Designing a minibinder against Limosilactobacillus acylphosphatase

How does a small helical protein grip a site that mixes exposed backbone, positive charge and greasy rings? This site on Limosilactobacillus acylphosphatase has a glycine-containing loop beside an arginine, with aromatic side chains nearby, and any polar group buried there needs a partner to replace the water it loses. All structures and binding effects described here are computed, not measured.

The target: MGLQCLKIIVHGQVQGVGFRYGTLQIANRLTITGTVQNLSDGTVKIIAEGNHSSLEKFIHLIKTEPTPFARVADLQIEELPPYHYQLFMIK

The starting binder, 65 residues long: GKSRLERLIEILDKYFTPEEKKRFIKKVVEEGPPQKDIDLEIALVELYKALKGNPDALKEIEKLV

Modelled complex:
């Protein structure tokens, strides 16, 4: 089974601190496609698409090694239908 | 007070040679991902990486956050 797509809502000290840039770098290293964007409620929304093992690594790294200044308090994860994103973009 | 951009420029002037500053700005602005209004966040992360061996510089960088 190939492609999974996840919606991840990130809570914590995650806006204005380079988190979206750090997420892009992690996604590109793991061949994850999708998007990352700040939401008006102070959270960050990530759409991450890739194989299961890469997504597990992605989630681990987002939780544990974001950027020097970001602090992740919680992740809410929901599976979505695959979309076939061609790249990972900051929105 | 000074803006985050003005404070960032002061750190570049203090800790980088002119050539290092030119390369840093190119990396952040020209070679960074194409998206709106993220350059300061990119600069924050890249500045930390470049100066993490200098405790005085890290104290100044932390004030940008």
């Amino acid at each position: 089974m190939g492609l999974q797509c996840l919606k991840i809502i990130v809570h914590g000290q995650v806006q204005g601190v380079g988190f979206r840039y750090g997420t892009l770098q992690i996604a590109n290293r793991l061949t994850i496609t999708g998007t990352v964007q700040n939401l008006s409620d102070g959270t960050v929304k990530i759409i991450a698409e890739g194989n299961h093992s890469s997504l597990e690594k992605f989630i681990h790294l987002i939780k544990t090694e974001p950027t020097p200044f970001a602090r992740v308090a919680d992740l809410q994860i929901e599976e979505l239908p695959p979309y076939h994103y061609q790249l990972f973009m900051i929105k | 007070g000074k803006s985050r951009l003005e404070r960032l420029i002061e750190i570049l002037d203090k800790y980088f040679t002119p050539e290092e500053k030119k390369r840093f700005i190119k990396k952040v602005v020209e070679e960074g991902p194409p998206q709106k209004d993220i350059d300061l966040e990119i600069a924050l992360v890249e500045l930390y990486k470049a100066l993490k061996g200098n405790p005085d510089a890290l104290k100044e960088i932390e004030k940008l956050v």

Each trial alters the best design so far, called the reference. Substituted residues always belong to the binder, and the residues they touch belong to the target.

1. On the binder's third helix, I38 touches R20 and I90, E41 bonds to the G18 backbone and pairs with R20, L44 meets V17 and F69, and E46 hydrogen-bonds to Y21. Is it an upgrade to change I to K at position 38, E to R at 41, L to M at 44 and E to S at 46? No, it is a large predicted downgrade. No reliable bound arrangement emerges, perhaps because the new positive charges repel R20.

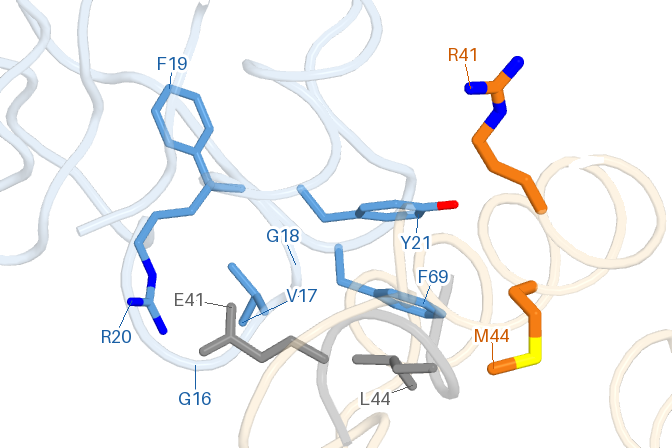
E to R at 41 and L to M at 44, overlaid on the reference pose, with old side chains gray, new ones orange and target residues, including V17, R20 and F69, blue. These views use one predicted model apiece and draw its polar contacts as dashes; the text follows the consensus of the predictions, so the two can differ.

2. I38 rests on R20 and I90, I42 on Y21, while K49 grazes Q25 and D39 has no steady partner. Would I to F at position 38, D to S at 39, I to V at 42 and K to Y at 49 raise or lower binding? Raise it greatly, the prediction says, and this becomes the reference. F38 adds Y21, V42 keeps it, and Y49 reaches P68. Binder E31 now meets Y21 and binder D37 pairs with R20, though binder Q35 slips from I90. The added rings plausibly bury more surface, but this trial cannot apportion credit.

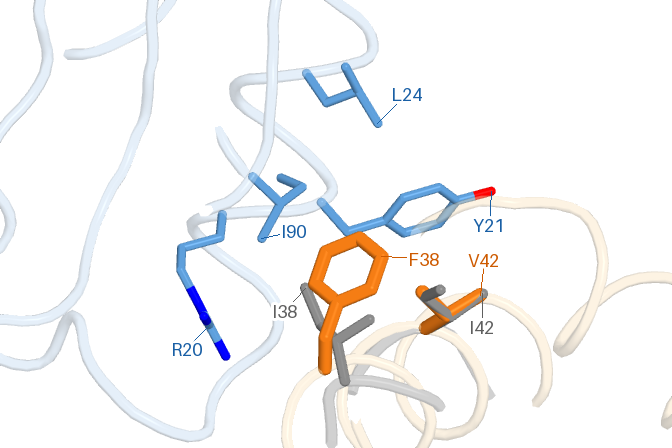
I to F at 38 and I to V at 42, beside target R20, Y21 and I90.

3. F38 covers R20, Y21 and I90, E41 bonds to G16, G18 and R20, and I61 touches F69. How would you characterise F to W at position 38, E to I at 41 and I to K at 61? Predicted binding is severely impaired. The binder finds no convincing placement, possibly because isoleucine cannot replace glutamate's polar bonds.

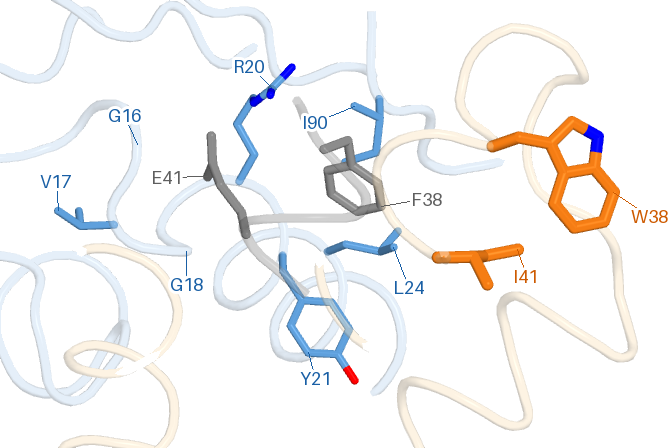
E to I at 41 and F to W at 38, overlaid on the reference pose near target G18, R20 and Y21.

4. The terminal V65 leans on F69. What consequence does V to L at position 65 have? Predicted binding becomes weaker. The longer leucine still touches F69, so the contacts leave this loss unexplained.

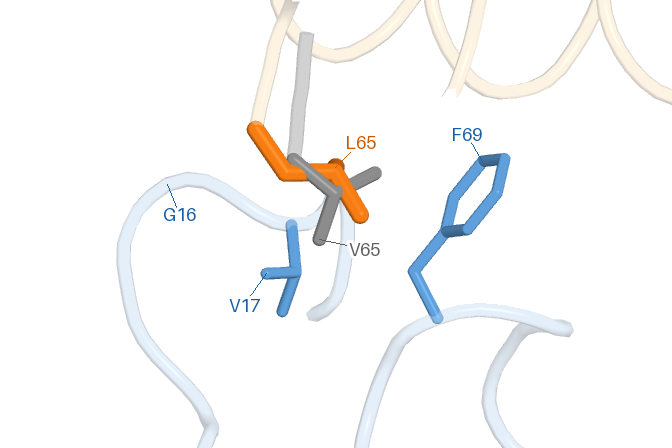
V to L at 65, near target F69.

5. G1 and S39 lack steady partners, Q35 brushes R20, I90 and K91, and F38 covers R20, Y21 and I90. Is binding better or worse with G to M at position 1, Q to I at 35, F to I at 38 and S to D at 39? Worse, as modelled. I35 meets I90 and binder P33 gains Y21 and L24, but positions 31 and 38 lose Y21, E41 loses its G16 bond, and L44 leaves V17. Removing the ring may unsettle the fit.

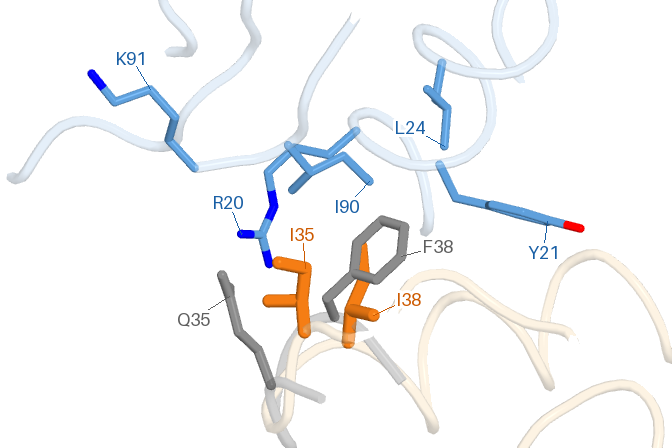
F to I at 38 and Q to I at 35, beside target R20, Y21 and I90.

6. P33, in the loop before the third helix, lies against I90. Is P to G at position 33 an upgrade? Yes, it is a predicted upgrade, and is carried forward. Glycine makes no steady contact, but binder Q35 gains a hydrogen bond to the I90 backbone. A more flexible loop may let it reach.

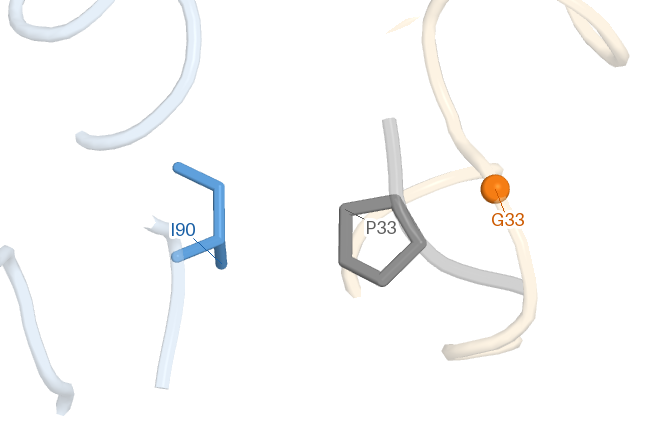
P to G at 33, near target I90.

7. E41 bonds to G16, G18 and R20, L44 touches V17 and F69, and Y48 rests on P68 and F69. Would E to L at position 41, L to S at 44 and Y to H at 48 be expected to raise or lower binding? Lower it sharply, most likely. No trustworthy complex appears, presumably because polar bonds and hydrophobic cover are sacrificed together.

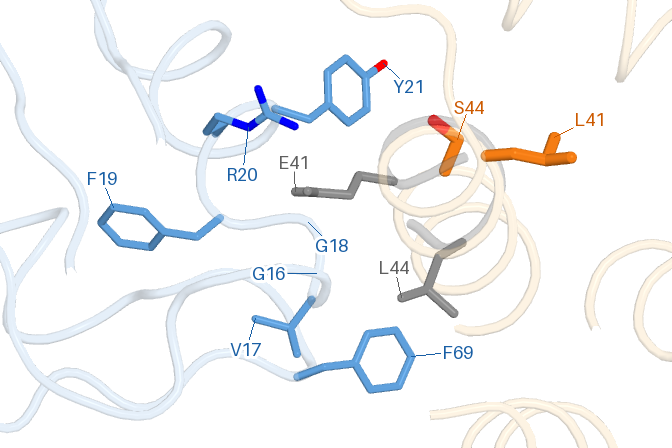
E to L at 41 and L to S at 44, overlaid on the reference pose near target V17, R20 and F69.

8. F38, V42 and E46 all touch Y21, while E62 skims F69. How would you describe binding after F to P at position 38, V to I at 42, E to V at 46 and E to K at 62? Greatly impaired, by prediction, with no dependable placement. Proline may distort the helix, and valine cannot keep the hydrogen bond to Y21.

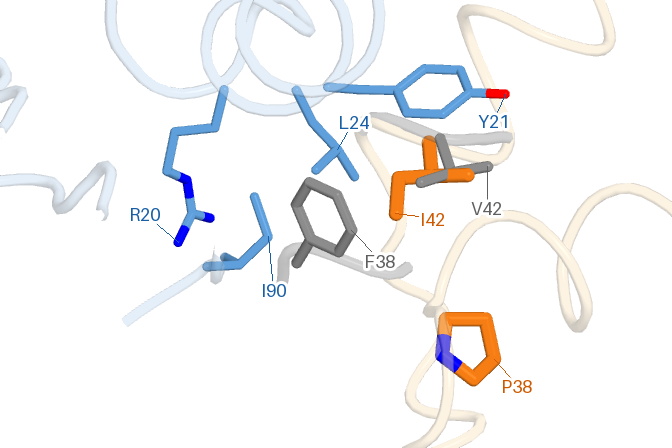
F to P at 38 and V to I at 42, overlaid on the reference pose near target R20 and Y21.

9. F38 spans R20, Y21 and I90. What follows from F to I at position 38 alone? Modelled binding becomes weaker. Isoleucine keeps only I90, binder Q35 loses its hydrogen bond, and E41 trades the G18 backbone for that of R20. The broad ring apparently bridges residues that the smaller, branched side chain cannot cover together.

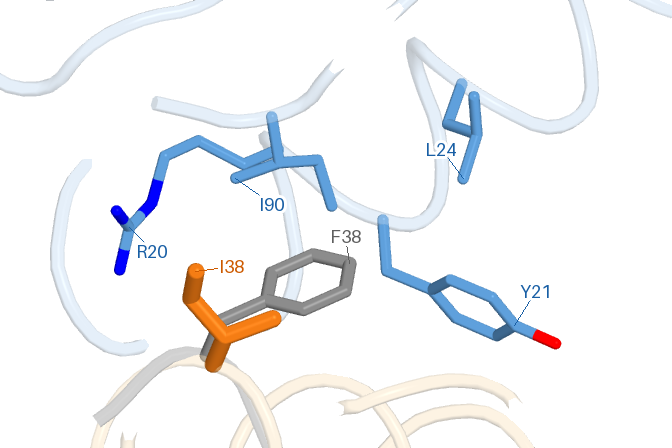
F to I at 38, beside target R20, Y21 and I90.

10. G1 makes no steady target contact. Does G to M at position 1 leave binding better or worse? Neither; predicted binding looks about equal, and the reference stays. Methionine also finds no partner, probably because this end lies away from the interface.

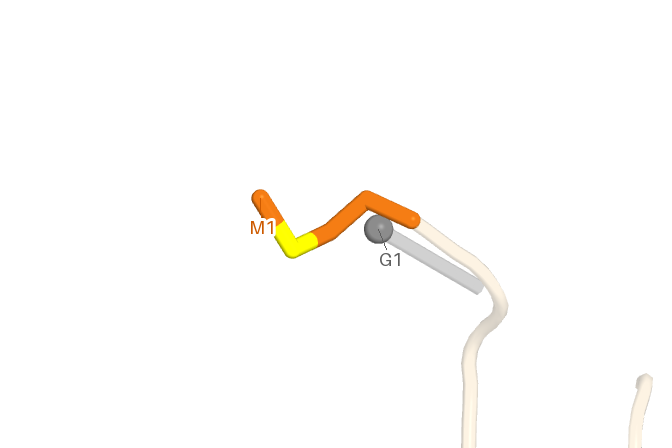
G to M at 1, with no target residue close enough to draw.

11. E41 accepts backbone hydrogen bonds from G16 and G18 and forms a salt bridge with R20. Is E to T at position 41 an upgrade? No, it is a large computed downgrade. Threonine still touches both glycines but makes none of those bonds; binder V45 also leaves G18, and Q35 loses its bond to I90. Filling the space seems insufficient: backbone NH groups beside an arginine suit a negative charge.

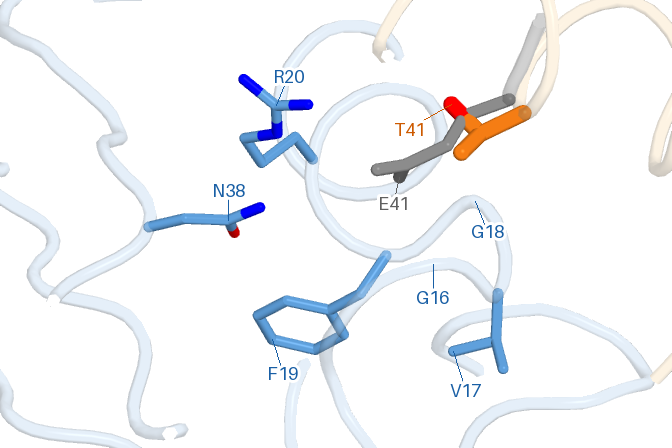
E to T at 41, beside target G16, G18 and R20.

12. Binder F16 and L47 have no steady target contacts, while F38 covers R20, Y21 and I90. Would F to M at position 16, F to Y at 38 and L to I at 47 be expected to raise or lower binding? Raise it, most likely, and all three enter the reference. Y38 keeps the same partners, M16 and I47 gain none, and Q35 loses its bond to I90. The contacts do not explain the gain.

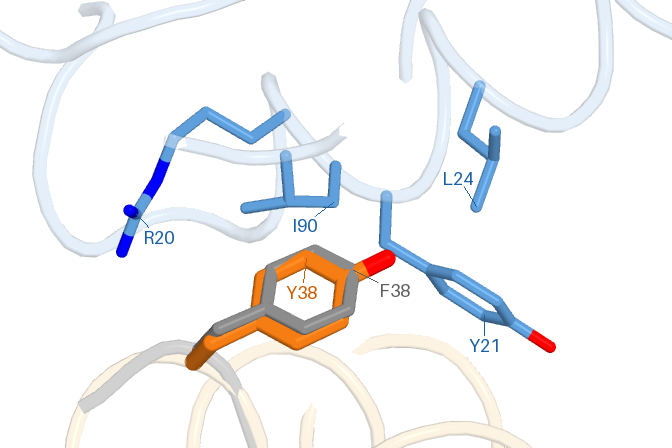
F to Y at 38, beside target R20, Y21 and I90.

13. K27 grazes Y21, Y38 and E46 lie against it, and L44 meets V17 and F69. How would you characterise K to F at position 27, Y to E at 38, L to R at 44 and E to A at 46? Computed binding is badly impaired, and no credible complex forms. Charges replacing two packing side chains are plausible culprits.

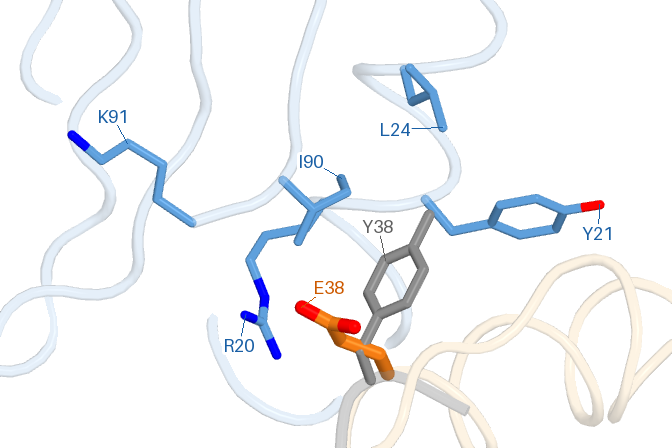
Y to E at 38, overlaid on the reference pose near target R20, Y21 and I90.

14. Y38 rests on R20, Y21 and I90. What consequence does Y to F at position 38 have? Essentially none is predicted, so tyrosine stays. Phenylalanine keeps the same contacts. The hydroxyl thus looks dispensable, suggesting that the gain in trial 12 owes more to binder position 16, 47 or both.

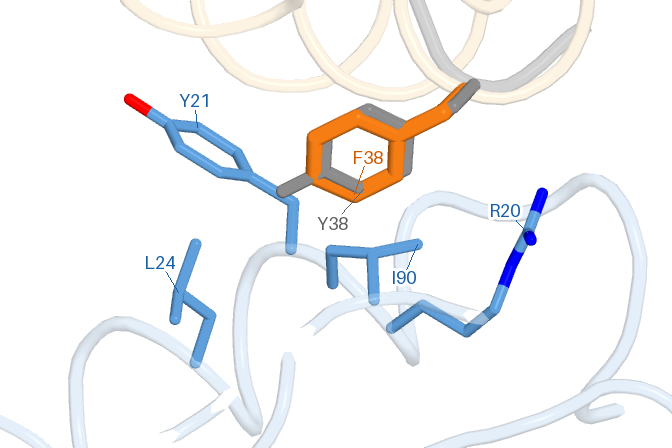
Y to F at 38, beside target R20, Y21 and I90.

15. R4 bonds to G16, and E41 to G16, G18 and R20; V42 touches Y21, and L44 touches V17 and F69. Is binding better or worse with R to K at position 4, E to D at 41, V to I at 42 and L to Q at 44? Far worse, as predicted. K4 and I42 keep their partners, while D41 holds G18 and R20 but loses G16. Q44 swaps hydrophobic contact for a G16 backbone bond, and binder E31 switches from packing against Y21 to hydrogen-bonding with it. The shorter acid and lost leucine packing may both cost something.

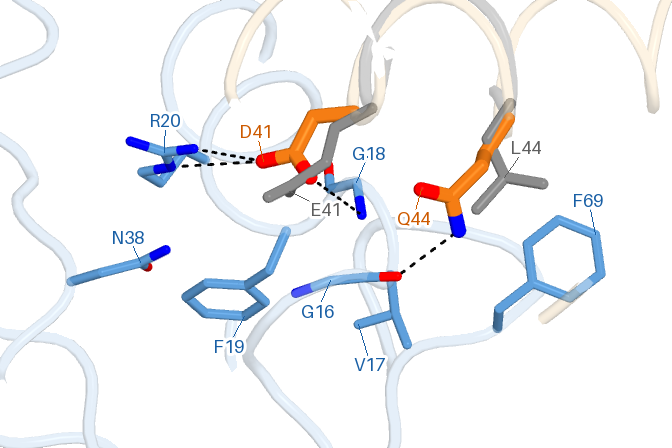
E to D at 41 and L to Q at 44, near target G16, V17, R20 and F69.

16. V29 has no steady partner, Y38 covers R20, Y21 and I90, and V42 touches Y21. Is it an upgrade to change V to D at position 29, Y to P at 38 and V to I at 42? No, it is a steep predicted downgrade, with no reliable bound structure. As in trial 8, proline removes the aromatic ring and may disturb the helix, though its effect is never isolated.

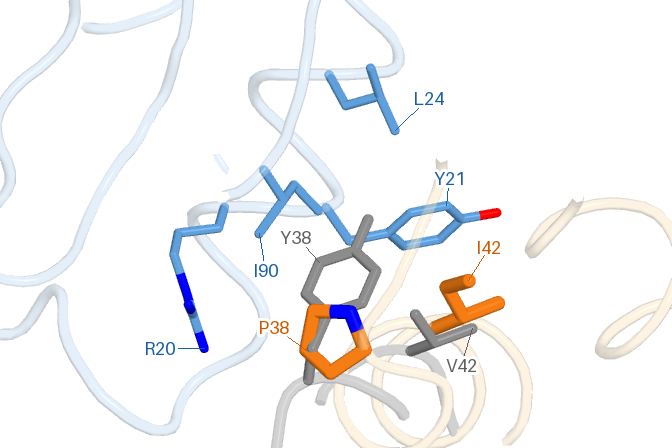
Y to P at 38 and V to I at 42, overlaid on the reference pose near target R20 and Y21.

The best design is that of trial 12, which also carries the substitutions of trials 2 and 6 and is predicted to bind far better than the start: GKSRLERLIEILDKYMTPEEKKRFIKKVVEEGGPQKDYSLEVALVEIYYALKGNPDALKEIEKLV

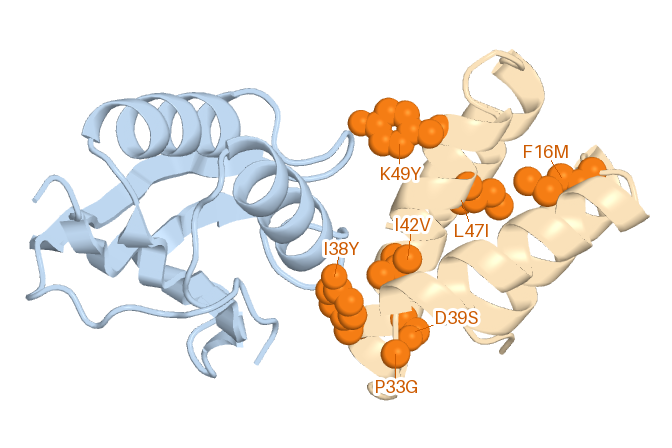
The final complex, with the target pale blue, the binder pale orange and side chains that differ from the start as orange spheres.

What, then, does this target want? The predictions favor a helix presenting glutamate at position 41 to the target's G16 and G18 backbone and R20, with phenylalanine or tyrosine at 38 spanning R20, Y21 and I90. They also prefer glycine to proline at 33 and valine to leucine at 65.

Other roles are less certain, since they are not tested singly. Hydrophobic or aromatic binder side chains at 44, 45, 48, 49 and 61 cover the patch around target V17, P68 and F69. Binder E31, V42 and E46 surround Y21, while D37 pairs with R20 and R4 bonds to G16. The predictions argue against removing the acid at 41 or the ring at 38 and, from combined substitutions only, against shortening that acid, putting proline or charge at 38, or making 44 polar.